The target is a bacterial winged helix-turn-helix domain-containing protein: MEHEIGEAAGQIWRWLEENGETTVARLKQDTKLTEPLVYMGIGWLAREGKIELIKDKRTVKVVLNRSRAA

The starting design is an antibody Fv: VH: QVQLVQSGAEVKKPGASVKVSCKASGYTFTSYAIHWVRQAPGQGLEWMGYINRNGGHTKYAQNFQDRVTMTRDTSISTAYMELSRLRSDDTAVYYCARRGSKGSGVSFLYWGQGTTVTVSS VL: DIVMSQSPSSLSASVGDRVTITCKSSQSVDFFDKGATWLAWYQQKPGKSPKLLIYWARRRESGVPDRFSGSGSGTDFTLTISSLQPEDFATYYCQQQYRGYTFGQGTKLEIK

Predicted complex (target, then binder):
Amino acid sequence: MEHEIGEAAGQIWRWLEENGETTVARLKQDTKLTEPLVYMGIGWLAREGKIELIKDKRTVKVVLNRSRAA
Amino acid sequence: QVQLVQSGAEVKKPGASVKVSCKASGYTFTSYAIHWVRQAPGQGLEWMGYINRNGGHTKYAQNFQDRVTMTRDTSISTAYMELSRLRSDDTAVYYCARRGSKGSGVSFLYWGQGTTVTVSS
Amino acid sequence: DIVMSQSPSSLSASVGDRVTITCKSSQSVDFFDKGATWLAWYQQKPGKSPKLLIYWARRRESGVPDRFSGSGSGTDFTLTISSLQPEDFATYYCQQQYRGYTFGQGTKLEIK
Repeated sequence: MEHEIGEAAGQIWRWLEENGETTVARLKQDTKLTEPLVYMGIGWLAREGKIELIKDKRTVKVVLNRSRAA
Repeated sequence: QVQLVQSGAEVKKPGASVKVSCKASGYTFTSYAIHWVRQAPGQGLEWMGYINRNGGHTKYAQNFQDRVTMTRDTSISTAYMELSRLRSDDTAVYYCARRGSKGSGVSFLYWGQGTTVTVSS
Repeated sequence: DIVMSQSPSSLSASVGDRVTITCKSSQSVDFFDKGATWLAWYQQKPGKSPKLLIYWARRRESGVPDRFSGSGSGTDFTLTISSLQPEDFATYYCQQQYRGYTFGQGTKLEIK
């Protein structure tokens, strides 16, 4: 279980690096990860400081944490 | 059936440029980045860069940064890699590659057939 | 960049042999310590494109025979072919995609 969540997080992280900001729905569609794994992977990345979650009314955008690049 | 079909072999002189094409079929072209990898004769594989799905942004390997340009034409599902100021050590087979989906999306699953570029005086 | 070193550079073996190829990275390629390992193995025959065998260090791609297995974590990785077949004579490459996109220099597996 933890192994699968870590792999999902890694896959989401690489996808964001190559493809830019997205929504959860787009991640599920393009990565083919199950919805639970997408959320758990996003949670893992957020806890690790690798992403930001940006609320835009009724959607949540997933964005790589650019402020830590330097 | 995902396919990546590349343009034919090229013979160039030092100082010239080459532009290799990679035509994709069997999937939605704008859903995946296209990566470029080259292999000099008798040598290993060397990653050159990618052009991403979102807006066509690029990332290049540092040692190609000032000589490579990656572009695409989404209307014909084709990616391009152009290498300028060619040297004899740019003689190689040039591949385009795409990631898998699902778990294998962290690796290069689909490859073009390769394009041989020979740079000689 | 992370440097990937394969060992040996070449080897000769007979059909039916067990073969082990190693790959060592200059720094860890684990994403979250023990969670995700950004290591792939490819097979390449002369004149052909590379073929993905193993991803996540240990997972076989669909259609790859179960005699191929991958193991390792951190910086030390192994590809094992448990019973060598005639079609397995090729060059094998490891690759990391944790930081950059670097390949090992290759291991050429030849018939003895």

Numbering is sequential along each chain. Binder residues are labelled VH or VL, and unlabelled residues belong to the target. The site is mostly helical. It combines acidic side chains (Glu2, Glu7, Glu18, Asp30), basic ones (Arg14, Lys32) and nonpolar surface at Gly6, Gly10, Trp13, Trp44 and Leu45.

Every structure and binding effect described here is computed rather than measured. Each mutant is compared with the working design, the best so far. The starting design cannot be placed reliably on the target, so its contacts are unknown.

## Mutant 1: VL W38E

A large aromatic in CDR-L1 gives way to an acid. Should this replacement be made, recognition of the target is predicted to deteriorate. No dependable pose emerges to explain why.

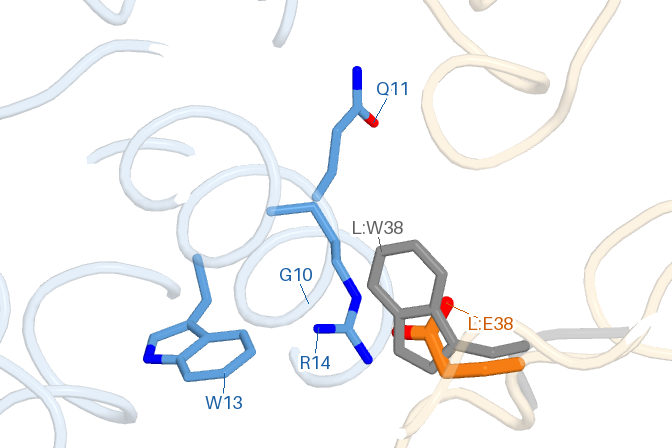
VL W38E near Gly10, Trp13 and Arg14, with the old side chain gray, the new one orange and target residues blue. Dashes in these pictures mark polar contacts in a single prediction; the text goes by what most predictions agree on, which may be fewer bonds.

## Mutant 2: VH N52Y + VH R99Q

CDR-H2 gains a ring and CDR-H3 loses a positive charge. The pair is likely a setback for predicted binding. The pose remains uncertain, and this mutant cannot separate the two effects.

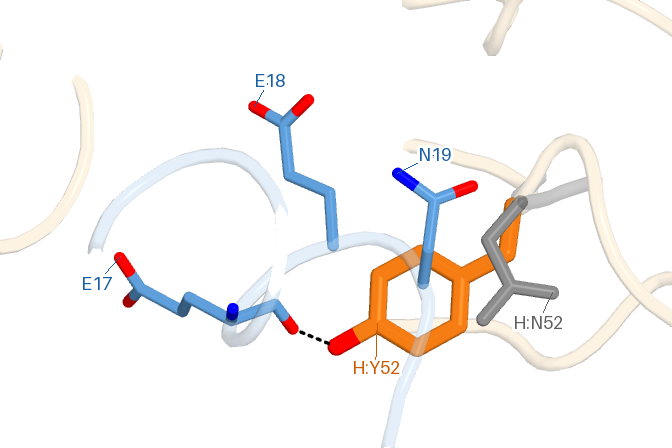
VH N52Y with Glu17, Glu18 and Asn19.

## Mutant 3: VL G35S + VL A36R

Two small CDR-L1 residues grow, one becoming positively charged. Introduced into this binder, they are a computed setback for binding. There are no reliable contacts to interpret.

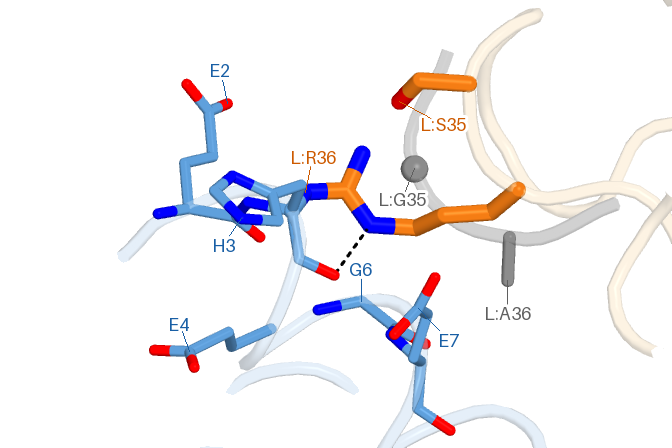
VL G35S + VL A36R with Glu2, His3 and Glu7.

## Mutant 4: VH H57R + VL F32L

Arginine enters CDR-H2, and an aliphatic side chain replaces a CDR-L1 ring. For this variant, the modelled interface binds about the same, still without a settled pose. Neither replacement is kept.

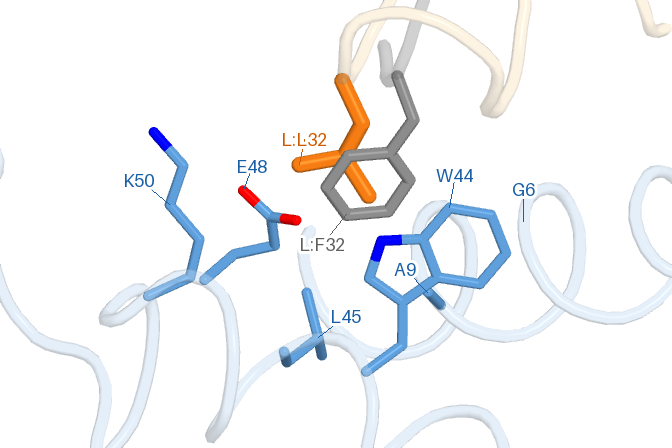
VL F32L with Gly6, Trp44 and Glu48.

## Mutant 5: VL F31L + VL R59T

CDR-L1 loses a ring and CDR-L2 a positive charge. This leaves the Fv a weaker binder in the prediction. Either loss could matter, as the placement is unresolved.

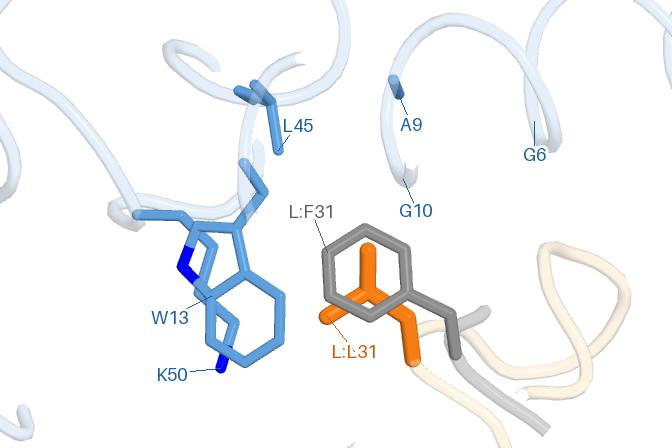
VL F31L with Gly10, Trp13 and Leu45.

## Mutant 6: VH S101Q

A short hydroxyl side chain in CDR-H3 becomes a longer amide. Introduce it and what you get is a predicted decline in binding, with no trustworthy structure to supply a cause.

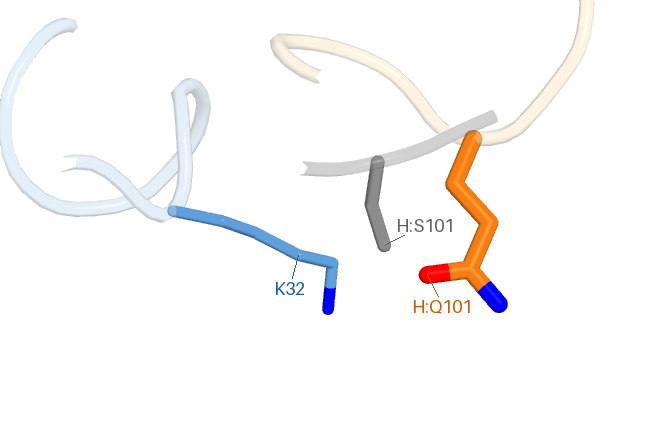
VH S101Q with Lys32.

## Mutant 7: VH N52Y

The CDR-H2 tyrosine now appears alone. Should it be introduced, recognition is expected to worsen. The pose is undetermined, but the tyrosine evidently carries a cost without VH R99Q.

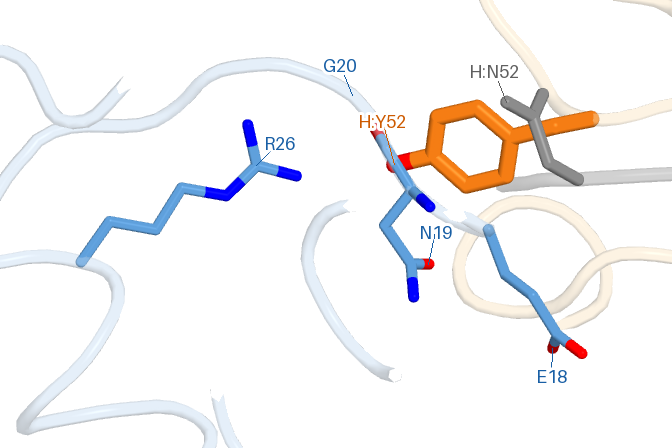
VH N52Y with Glu18, Asn19 and Arg26.

## Mutant 8: VH N54Y + VH S101Q

Another CDR-H2 asparagine becomes tyrosine, alongside the CDR-H3 glutamine. By the prediction, this is likely a setback, again with no clear pose. VH S101Q is unfavorable alone, so the tyrosine's share is unknown.

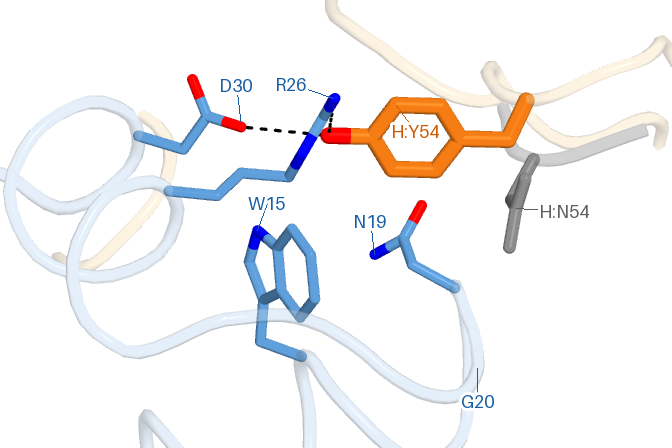
VH N54Y with Trp15, Asn19 and Arg26.

## Mutant 9: VH R53A

A long, charged CDR-H2 side chain shrinks to a methyl group. Introduced into this binder, it is a predicted improvement, and the mutant becomes the working design.

The Fv now takes a defined position, with a hydrogen bond between the backbones of VH Ala53 and Glu18. Such a bond needs a close approach, which the arginine may have obstructed.

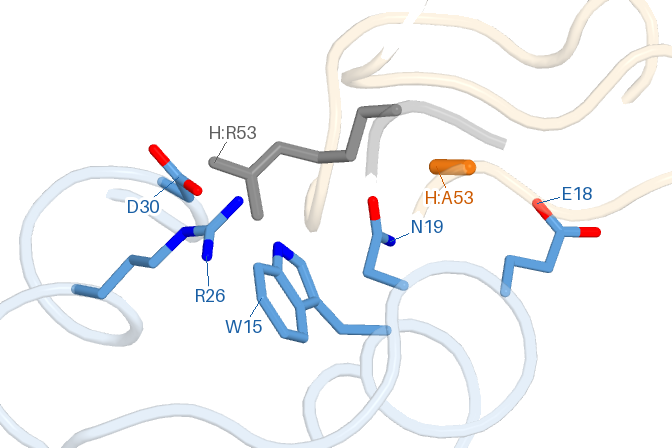
VH R53A with Trp15, Glu18 and Asn19.

## Mutant 10: VH N52Y + VL K34N

VH Asn52 rests against Glu18, and VL Lys34 in CDR-L1 against Glu2. For the doubly replaced variant, the interface is predicted to bind far worse.

The defined pose disappears. Every mutant containing VH Tyr52 fares poorly, suggesting that the ring crowds the approach to Glu18, although VL K34N may contribute here.

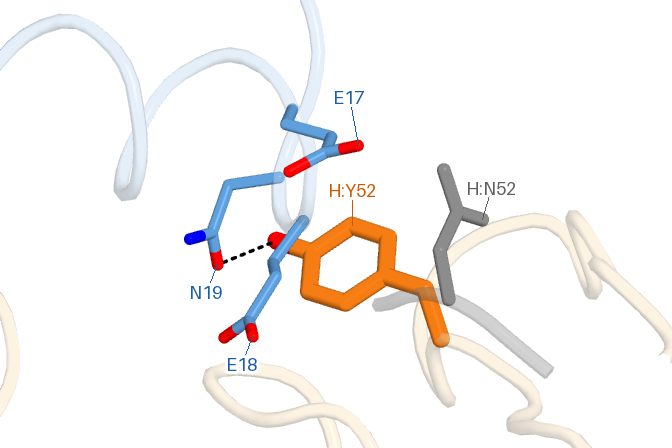
VH N52Y beside Glu17, Glu18 and Asn19.

## Mutant 11: VL K34H

Histidine replaces the lysine lying against Glu2. This leaves the Fv an about equally good binder in the model, and the lysine stays.

VL His34 also touches Glu2, while VL Trp38 gains contact with Trp13. A full positive charge seems unnecessary at this position.

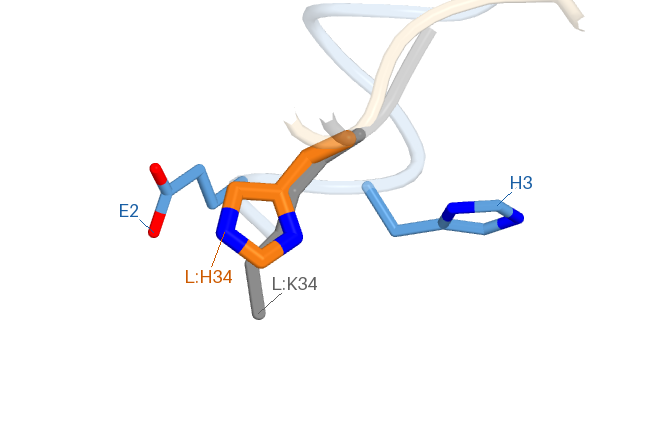
VL K34H with Glu2 and His3.

## Mutant 12: VH N52S + VL W38F

VH Asn52 contacts Glu18, and VL Trp38 lies against Gly10 and Arg14. Introduce these smaller residues and what you get is a large improvement in predicted binding. Both join the working design.

The pose shifts. VH Ser52 only grazes Glu18 and Asn19, and VL Phe38 covers Gly10 and Trp13. New hydrogen bonds link VH Ser31 to Asp30 and VH Tyr50 to the Glu17 backbone. In exchange, VH Ala33 and VH Ala53 give up contacts with Glu18, and VH Asn54 loses its bond to the Asn19 backbone. Reduced bulk plausibly lets the Fv settle better, but neither replacement can be credited alone.

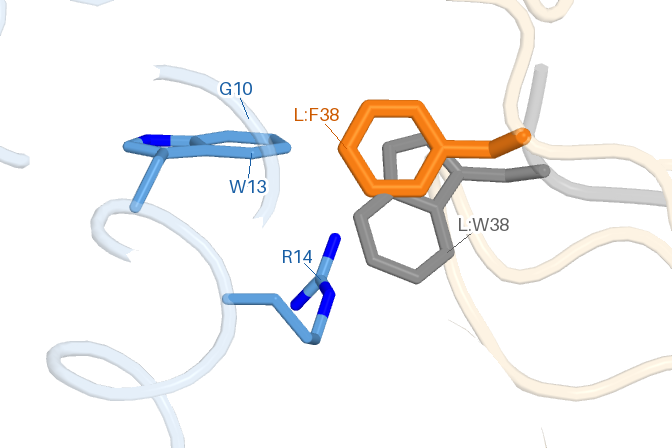
VL W38F with Gly10, Trp13 and Arg14.

## Mutant 13: VH S31Y

VH Ser31 in CDR-H1 touches Asp30 and hydrogen bonds to it. Tyrosine here is likely a setback for modelled binding, and the serine stays.

The ring contacts Gln29 and Asp30, but the hydrogen bond moves to Gln29. VH His57 takes over from VH Tyr50 at the Glu17 backbone, and VH Val106 meets Gln11 and Arg14. A short hydroxyl bonded to a carboxylate may be worth more than this added packing.

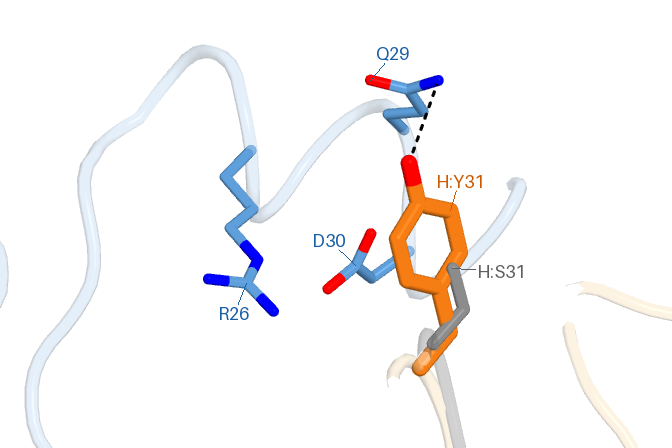
VH S31Y with Arg26, Gln29 and Asp30.

## Mutant 14: VL F38L + VL Y101F

VL Phe38 covers Gly10 and Trp13, while VL Tyr101 in CDR-L3 hydrogen bonds to Glu18. Introduced together, the replacements are a predicted setback and are not kept.

VL Leu38 has no consistent target contact. VL Phe101, lacking the hydroxyl, loses the Glu18 bond and leans on Arg14. Both losses are plausible causes, and a new contact between VH Val106 and Gln11 apparently cannot offset them.

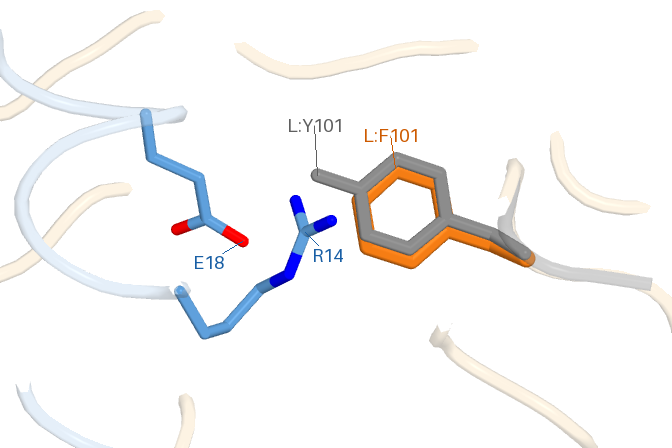
VL Y101F with Arg14 and Glu18.

## Mutant 15: VL F32V

VL Phe32 sits against Trp44 and Glu48. In this binder, valine is a roughly neutral change for computed binding, so the working design stands.

Valine retains both partners, suggesting that a ring is dispensable. Elsewhere, VL Ala36 reaches Glu7 and VH Tyr50 loses its bond to Glu17.

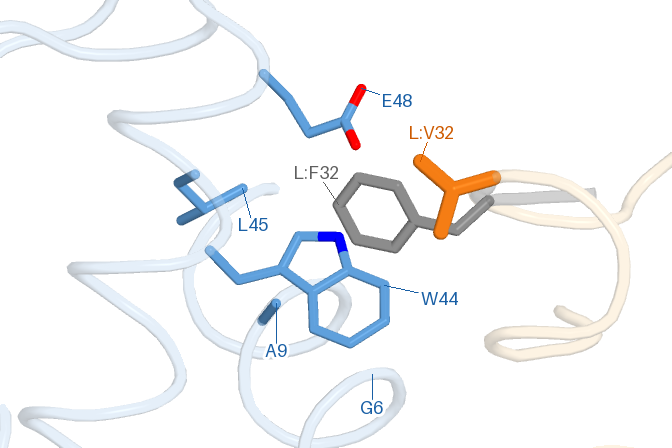
VL F32V with Trp44, Leu45 and Glu48.

## Mutant 16: VL F32L + VL G35H

VL Phe32 contacts Trp44 and Glu48, whereas VL Gly35 only brushes His3, Gly6 and Glu7. For this variant, the interface is predicted to bind better, and both replacements are carried forward.

VL Leu32 keeps the ring's partners and adds Gly6. VL His35 lies against Glu2 and Trp44, with its backbone hydrogen bonded to His3. VL Ala36 meets Glu7, while VL Tyr98 loses a backbone bond to Arg14. Filling the space beside the former glycine may help, though the two replacements are not separated here.

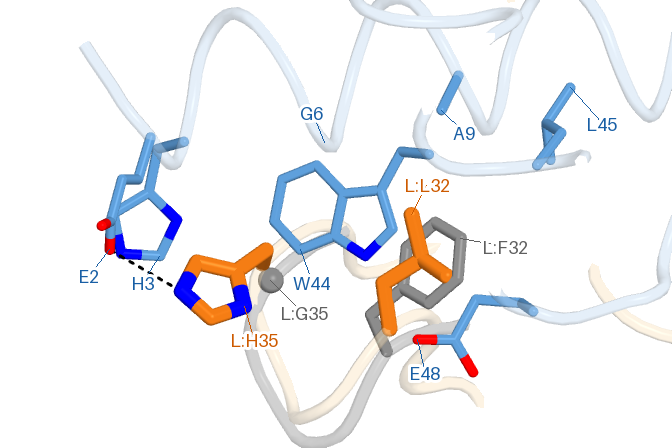
VL F32L + VL G35H with Glu2, His3, Gly6 and Trp44.

## Mutant 17: VL H35L + VL W56H

VL His35 engages Glu2, His3 and Trp44, and VL Trp56 in CDR-L2 spans Glu7 and Gly10. Replacing both leaves a binder predicted to be weaker, so neither change is kept.

VL Leu35 preserves the histidine's contacts, but VL His56 reaches only Glu7, and VL Leu32 leaves Gly6. Contacts form elsewhere with Ala9, Gln11 and Arg14. Reduced cover over the two target glycines may outweigh these gains, though either replacement could be responsible.

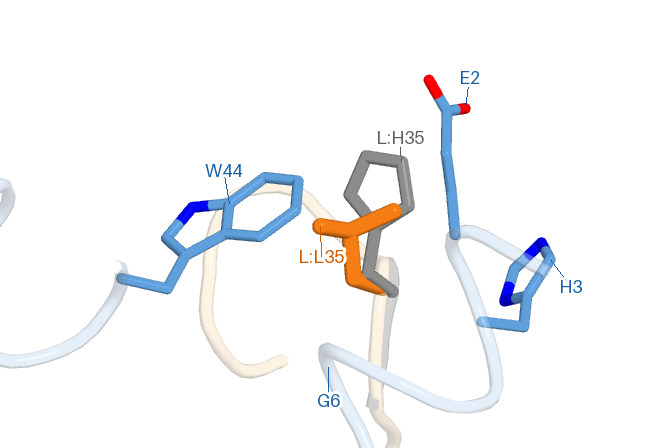
VL H35L with Glu2, His3 and Trp44.

## What this target wants

The best design is mutant 16, carrying VH N52S + VH R53A + VL F32L + VL G35H + VL W38F: VH: QVQLVQSGAEVKKPGASVKVSCKASGYTFTSYAIHWVRQAPGQGLEWMGYISANGGHTKYAQNFQDRVTMTRDTSISTAYMELSRLRSDDTAVYYCARRGSKGSGVSFLYWGQGTTVTVSS VL: DIVMSQSPSSLSASVGDRVTITCKSSQSVDFLDKHATFLAWYQQKPGKSPKLLIYWARRRESGVPDRFSGSGSGTDFTLTISSLQPEDFATYYCQQQYRGYTFGQGTKLEIK

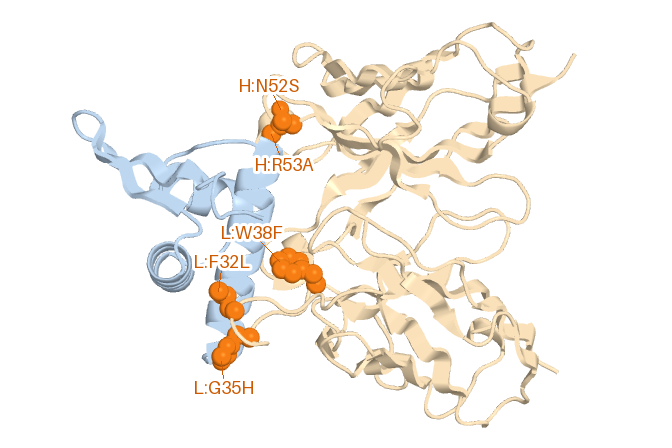
The final complex, with the target pale blue, the binder pale orange and side chains that differ from the start as orange spheres.

Its predicted binding is far better than that of the start, and its interface is modelled with moderate confidence.

Around Gly6, Gly10, Trp13 and Trp44, the predictions favor close packing by VL. Glycines leave the helix surface open to rings, and VL Phe31, VL Phe38 and VL Trp56 all cover Gly10. An aliphatic residue suffices at VL position 32, with VL His35 joining it against Trp44.

At the acidic residues, they favor hydrogen bond donors and positive charges. Glu18 forms a salt bridge with VH Arg99 and hydrogen bonds with VH His35 and VL Tyr101. Glu7 pairs with VL Arg59, and Asp30 with VH Ser31. Small residues at VH positions 52 and 53 appear to let CDR-H2 approach closely, with the VH Ala53 backbone now bonding to Asn19.

The predictions argue against bulk at VH positions 31, 52 and 53, an acid at VL position 38, and glutamine at VH position 101. Less certainly, since the evidence comes from paired replacements, they disfavor trading the rings over Gly10 for leucine or histidine, or removing the polar partners of Glu7 and Glu18.